User: The target is the tRNA threonylcarbamoyladenosine biosynthesis protein TsaE from the Parcubacteria group.

Target sequence: MEEYILKNDKETKELGFLTAQNILNEGSIGKAVVIVLEGELGAGKTTFLQGFAKGLGIRERIQSPTFIIMNRFKIKDKCFKDYYHFDCYRLDSEKDMEIFNFKDLVLDFHNIICIEWGSNIYKALPSERIDILIKVTEEKKRKIIIKR

Starting minibinder: MAKLLIVRLRDESQYTLQIGLDKNDEEKKKIAGKLFNRLIKKDDPIDLEEAEEIAKEVLEELGADDVKPTVKEEEDDEEDEDYIGIGLEDPDDE

Predicted structure:
Amino acid sequence: MEEYILKNDKETKELGFLTAQNILNEGSIGKAVVIVLEGELGAGKTTFLQGFAKGLGIRERIQSPTFIIMNRFKIKDKCFKDYYHFDCYRLDSEKDMEIFNFKDLVLDFHNIICIEWGSNIYKALPSERIDILIKVTEEKKRKIIIKR
Amino acid sequence: MAKLLIVRLRDESQYTLQIGLDKNDEEKKKIAGKLFNRLIKKDDPIDLEEAEEIAKEVLEELGADDVKPTVKEEEDDEEDEDYIGIGLEDPDDE
Repeated sequence: MEEYILKNDKETKELGFLTAQNILNEGSIGKAVVIVLEGELGAGKTTFLQGFAKGLGIRERIQSPTFIIMNRFKIKDKCFKDYYHFDCYRLDSEKDMEIFNFKDLVLDFHNIICIEWGSNIYKALPSERIDILIKVTEEKKRKIIIKR
Repeated sequence: MAKLLIVRLRDESQYTLQIGLDKNDEEKKKIAGKLFNRLIKKDDPIDLEEAEEIAKEVLEELGADDVKPTVKEEEDDEEDEDYIGIGLEDPDDE
């Protein structure tokens, strides 16, 4: 468990970038690397994910939580080939993830998968995952907790 | 109100396929999932014509063959990564 106190959006984006770079440097774990990102609205999830995508070498993500359910980006790396981002805000249960063949994506060691609103599909989440929680502190800073 | 199924593709240009579905959310999710699964199985890059054909096939298989995708070209700057995004857009801007 790692904890970070961040002063602003720039530091939040930088942590996202470094988190992605660390995943690339560590390489395959025999299955997809799954990240579950939690935080209230306005806590900085989008800022973190912008940095994370940049750390994977992805120029830009489509930004609309109520608009896009999932994205697949190709990444250029020795080990990982695809980055999937699921925004589960509009999903109701783990049955929705079956429609997207999520279990197959999790078994593929070429994948990095990020999930927002994972509580909506909690029963589909793999036990082996990285949980990231973003909180706003009373001083308007951001506390980020990374549990591997 | 009907929600659009949006497929965003990026190869050398950015395109959006818009599919107006007059169906409930369960049916829309099923169409979206099947379409996504087919698009991600193609080797790089999937072009617009190929994506339109796949969309037509999925719509026919799921009983929505009276719907035609429309293409919306979007201007964006460059970087060449293959990208497939699928989602639901709220009807109208309100």

Every structure and binding outcome here is predicted, and none is measured.

Were the binder to carry G33Y and G85N, how would it fare against the target?

Model: Likely far worse than the start, which remains the running best. Binder G33, in helix 1, grazes target I99 and F100, while binder G85, in strand 4, grazes target M70 and N71. The candidate cannot be placed reliably on the target. Larger side chains may not fit, though either substitution could be responsible.

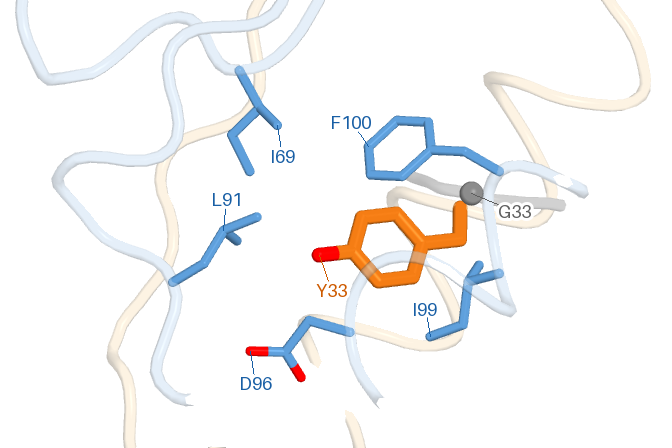
G33Y, with the old residue in gray, the new one in orange and target residues including I99 and F100 in blue. The close-ups each come from a single predicted structure, whose polar contacts are dashed; the text goes by what most predictions agree on, which may be fewer bonds.

User: Is L4Y with E81T an upgrade over the running best for binding?

Model: Yes, a predicted upgrade, and both carry forward. Binder E81, in a loop, only brushes target K74 and K76. Threonine rests against target I58 and F73 and hydrogen-bonds to the backbone of target R59. Binder R10 and D82 gain salt bridges to target E60 and R72, respectively, and binder I6 meets target I68. Threonine's methyl and hydroxyl plausibly suit this mixed surface. Position 4 has no lasting contact either way, but could contribute indirectly.

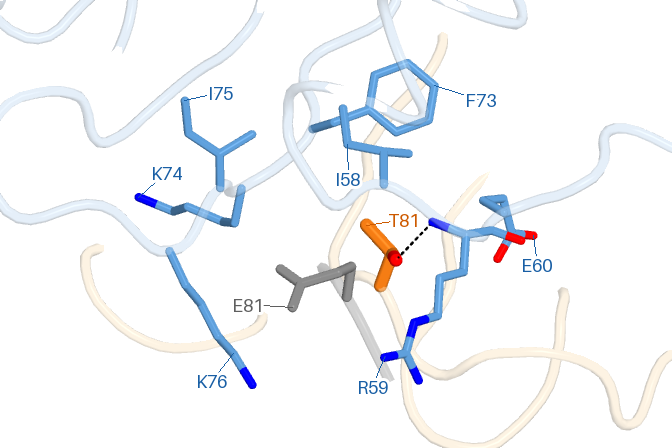
E81T beside target I58, R59, F73 and K74.

User: Is A2E with R10K an upgrade?

Model: No, a predicted downgrade. Lysine loses the salt bridge that binder R10 makes from strand 1 to target E60, perhaps because it lacks arginine's reach and broad charged tip. Binder position 2 also gives up a faint contact with target R90, so the cause may be shared.

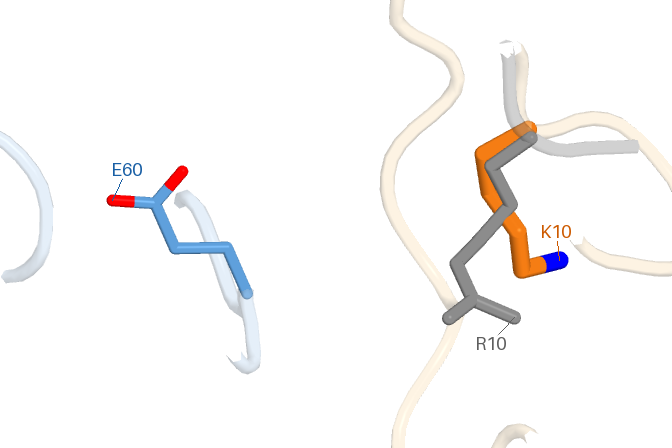
R10K with target E60.

User: If we introduce E78D and I84M, should we expect the binder to improve?

Model: No, expect a decline. Binder loop position 78 has no lasting contact before or after, and position 84, in strand 4, keeps its backbone pairing with target R72. Elsewhere, binder F36 trades target R72 for L105, and binder R10 loses its salt bridge. The substituted residues' own contacts don't explain the decline.

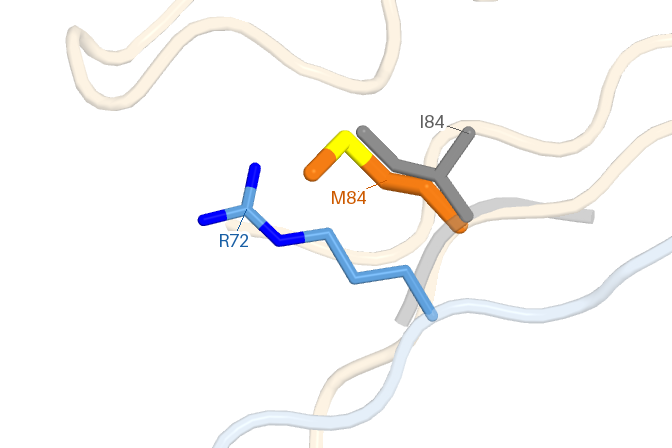
I84M beside target R72.

User: Would E50D with D82E count as an affinity-maturing change?

Model: No, predicted affinity stays about flat, so neither is kept. At binder loop position 82, glutamate retains the backbone pairing and packing with target K74 but loses the salt bridge to target R72. A new bridge from binder D80 to target K76 may compensate. Position 50, in helix 2, stays out of the interface.

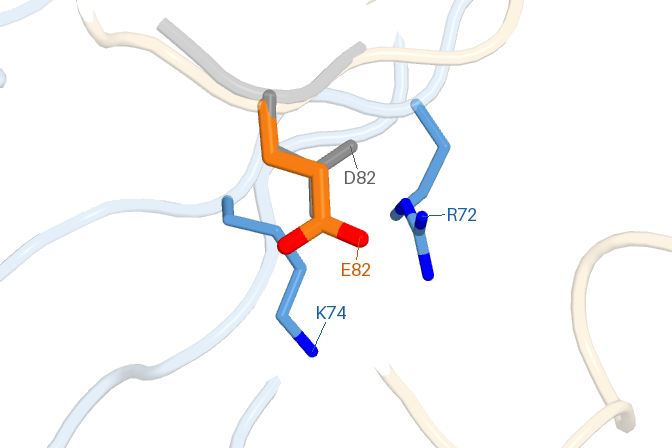
D82E with target R72 and K74.

User: How would a candidate carrying A2E and G85L fare relative to the running best?

Model: Likely far worse. The binder adopts a different pose, with position 2 no longer brushing target R90 and position 85 parted from target M70 and N71. Binder G85 lies between residues that pair with the target's backbone, so a leucine there probably obstructs the strands' close approach.

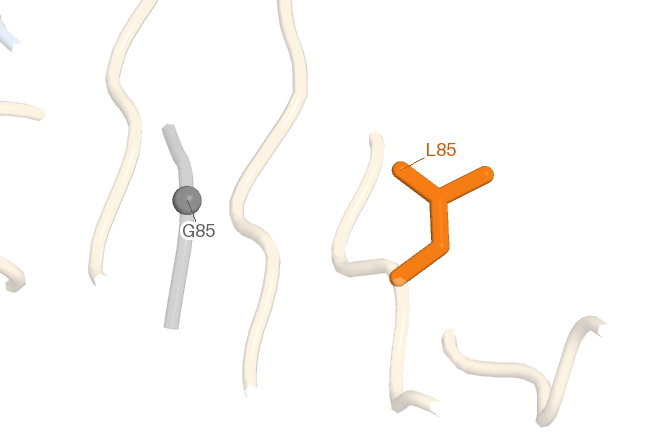
G85L, with the old binder laid onto the new pose.

User: For binding, is Q14I with D82E an upgrade over the running best?

Model: No, it's predicted to be a sideways move, and neither carries forward. Binder position 14, in strand 2, only skims target E60 with either side chain. Binder E82 again holds target K74 while losing the bridge to target R72, which suggests that this bridge is dispensable.

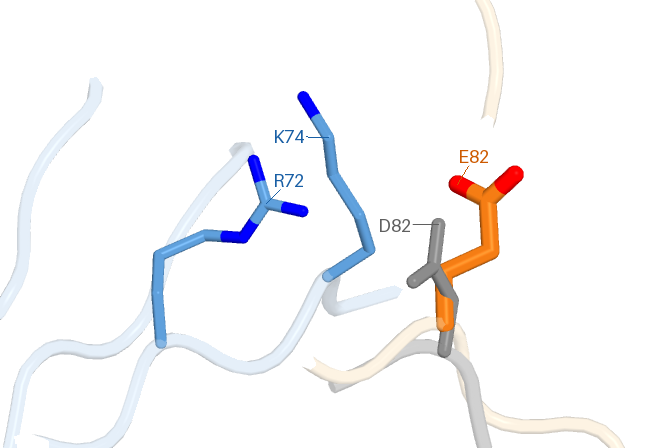
D82E near target R72 and K74.

User: Are I6D and L88Y an upgrade?

Model: No, the prediction is a downgrade. In strand 1, binder position 6 exchanges hydrophobic contact with target I68 for packing and a hydrogen bond with target T66. In strand 4, binder Y88 keeps leucine's contacts with target F67 and I69 and adds target R90. However, binder R10 loses its salt bridge and binder T81 its hydrogen bond. Those losses, or the cost of stripping water from aspartate, may outweigh the gains.

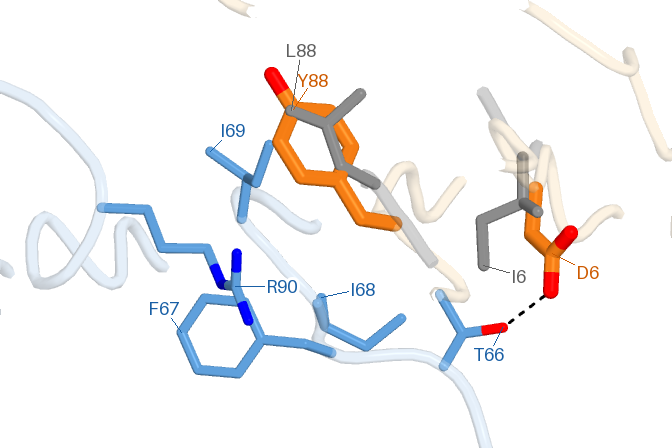
L88Y and I6D with target T66, F67, I68, I69 and R90.

User: Should we expect improvement from F36V and I40V?

Model: No, expect a steep decline. From helix 1, binder F36 covers target M70, R72, Y84 and F100, while binder I40 leans on target R72 and Y84. Binder V36 reaches only target M70 and F100, and V40 makes only glancing contact. Shrinking both side chains probably leaves this largely hydrophobic patch underfilled.

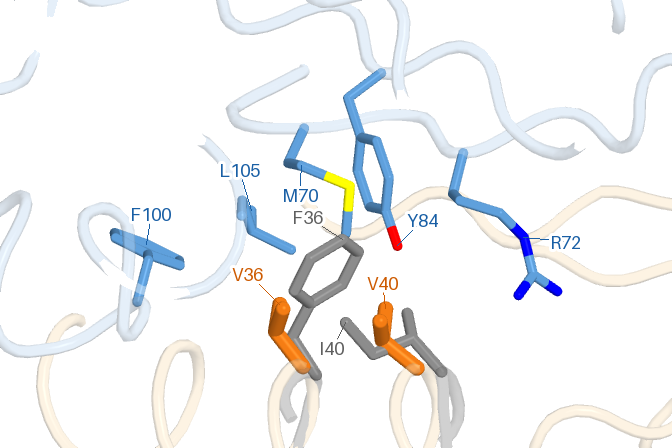
F36V and I40V facing target M70, R72, Y84 and F100.

User: Would K29V with E79G be considered affinity-maturing?

Model: Yes, the pair matures predicted affinity and joins the running best. Binder K29, in helix 1, forms salt bridges with target D92 and D96, whereas valine nestles against target L91. Exposed salt bridges often yield little, so nonpolar contact may be the better bargain. In the loop, binder G79 loses most of glutamate's contact with target R59, but its flexibility may permit the new hydrogen bond from binder D80's backbone to target E60. Binder D25 also bridges to target R90, and binder K30 meets target I99. Neither substitution can be credited alone.

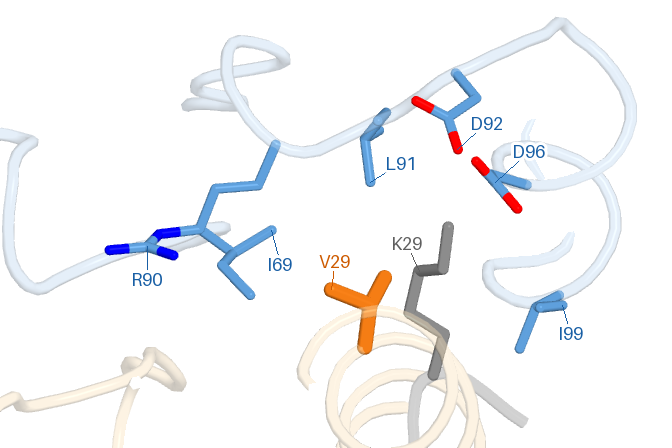
K29V near target L91, D92 and D96.

User: Were the binder to carry E26R and F36R, how would it fare?

Model: Likely far worse than the running best. Binder E26, in helix 1, sits near the similarly charged target D92, and binder F36 lies against target M70, R72 and Y84. With both arginines, no dependable pose emerges. Placing a positive charge on a hydrophobic patch beside target R72 plausibly overwhelms any relief of repulsion at position 26.

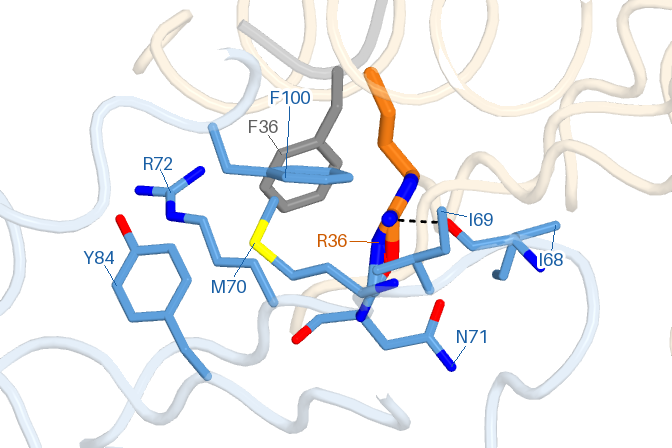
F36R with target M70, R72, Y84 and F100.

User: Would I6Q with E78D be a binding upgrade over the running best?

Model: No, it's a computed downgrade. Binder position 6 shifts its faint contact from target I68 to T66. The backbone of binder D78 gains a hydrogen bond to target R59, which glutamate only grazes, while binder K30 leaves target I99. These small changes offer no clear explanation.

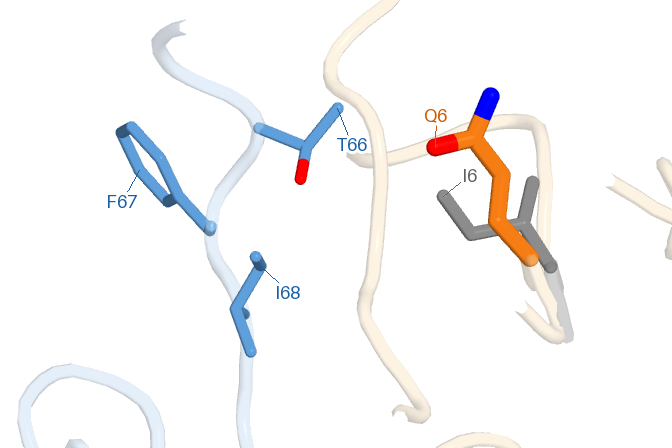
I6Q near target T66, F67 and I68.

User: Is F36W with E78G an upgrade?

Model: No, more of a predicted sidegrade, so the running best stands. Tryptophan keeps phenylalanine's contacts and extends to target N71 and F100, while glycine drops a faint contact with target R59. Meanwhile, binder N37 and L88 lose their packing against target F100 and I69, respectively. The patch seems to accept a larger ring, with gains and losses perhaps cancelling.

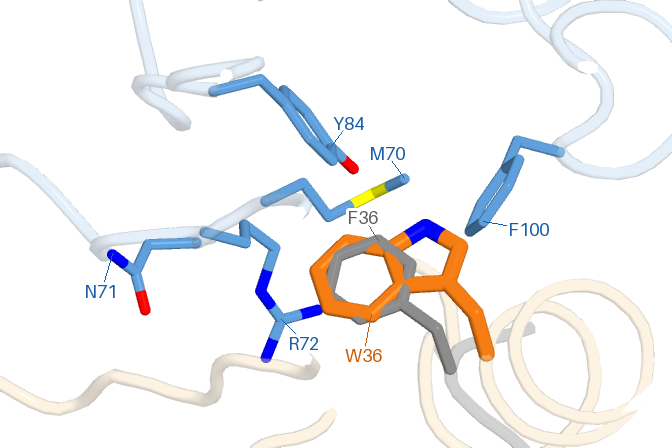
F36W against target M70, N71, R72, Y84 and F100.

User: If we introduce R10Y and D82Y, should the binder improve?

Model: No, expect a large decline. The pose shifts, and binder Y10 lies against target R61 and I62 instead of bridging to target E60. Binder Y82 loses both the salt bridge to target R72 and the backbone pairing with target K74. Since the tolerated D82E preserves that pairing, its loss may matter more than the bridge's.

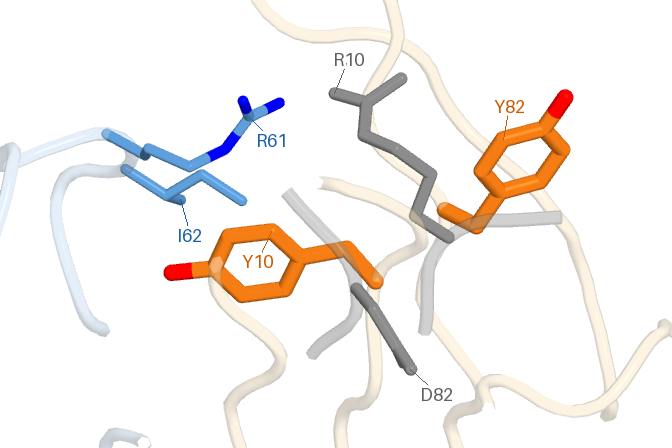
D82Y and R10Y with target R61 and I62, the old binder laid onto the new pose.

User: Would V29Y and L88Q mature affinity?

Model: No, they sharply erode predicted affinity. Binder position 29 switches from target L91 to I69. Binder Q88 keeps the backbone pairing with target F67 but loses leucine's packing against target I69 and R90. Polar glutamine probably covers that surface poorly, and tyrosine may be too bulky for valine's place.

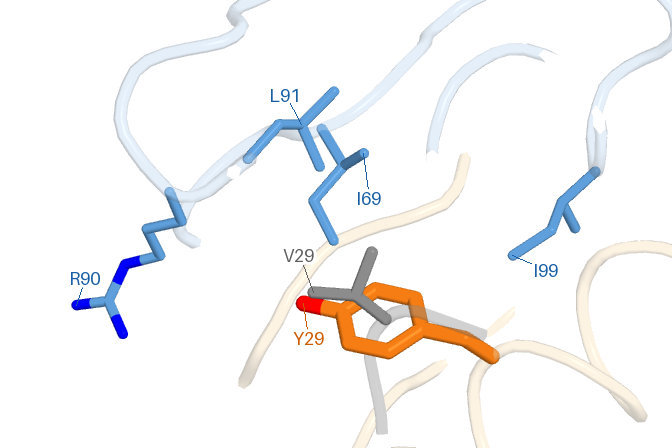
V29Y among target I69, R90, L91 and I99.

User: How would the binder fare with E26D and G85K?

Model: Likely far worse than the running best. It settles into another pose, where binder D26 is clear of target D92 but K85 loses glycine's light contact with target M70 and N71. Asparagine, leucine and lysine at position 85 all accompany large declines, with different partner substitutions, which points to a need for glycine's small size.

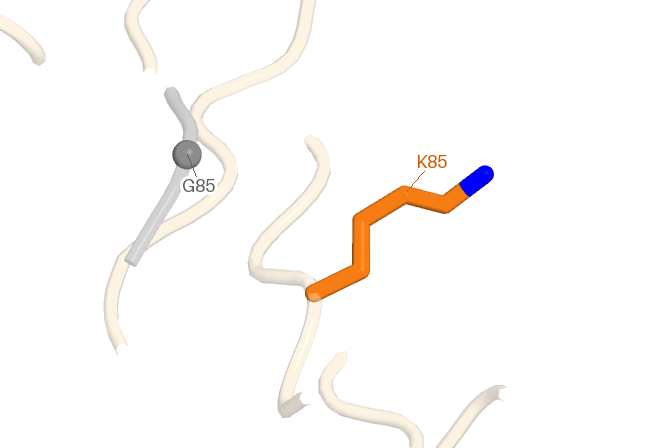
G85K, with the old binder superimposed on the new pose.

User: Are I6E and T81I an upgrade over the running best for binding?

Model: No, a large predicted downgrade. Binder T81 hydrogen-bonds to target E60 through both backbone and side chain and rests on target F73. With isoleucine, these contacts vanish and the pose changes, possibly for want of the hydroxyl. Binder E6 skims target F67 instead of I68, and its charge near these nonpolar residues may also hurt.

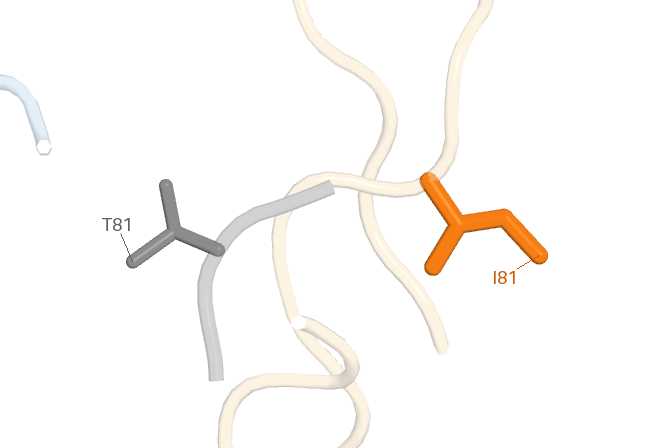
T81I, with the old binder overlaid on the new pose.

User: Is F36M with E89R an upgrade?

Model: Yes, a predicted upgrade, and both are kept. Binder M36 retains target M70 and exchanges target R72 and Y84 for F100. In strand 4, binder R89 lies against target F67, where glutamate has no lasting contact. Flexible methionine may mould to the hydrophobic patch, and arginine often pairs well with aromatic rings, but their contributions can't be separated. Binder I84 also gains packing against target R72, although binder D25 loses its salt bridge.

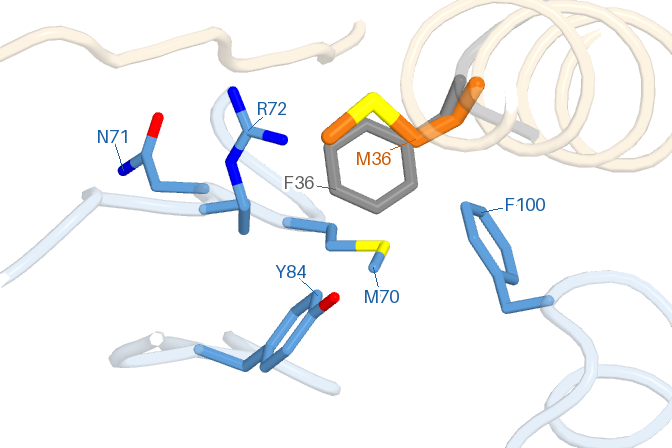
F36M beside target M70, R72, Y84 and F100.

User: Which design is best overall?

Model: The one carrying L4Y, K29V, F36M, E79G, E81T and E89R. It is predicted to bind far better than the start, with a confidently modelled interface.

Final sequence: MAKYLIVRLRDESQYTLQIGLDKNDEEKVKIAGKLMNRLIKKDDPIDLEEAEEIAKEVLEELGADDVKPTVKEEEDDEGDTDYIGIGLRDPDDE

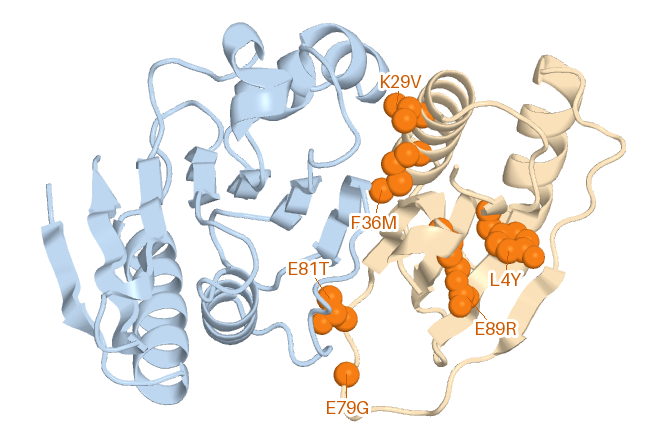
The final complex, with the target pale blue, the binder pale orange and side chains that differ from the start as orange spheres.

User: What does this target want from a binder?

Model: The predictions favor backbone pairing from binder D82, I84, I86 and L88 along the target stretch from F67 to K74, with glycine at binder position 85. They favor leucine at 88 against target I69, threonine at 81 for target E60 and F73, and arginine at 10 for target E60. Either acidic residue serves at 82.

On helix 1, they favor a sizeable hydrophobic side chain at 36 over target M70 and F100, and a compact one at 29 against target L91. Glycine at 79 and arginine at 89 accompany gains, though paired substitutions leave individual credit uncertain.

They disfavor enlarging binder G85, shrinking positions 36 and 40 together, putting a charge at 36, placing polar residues at 6 or 88, and losing the loop's hydrogen bonds at 81 and 82.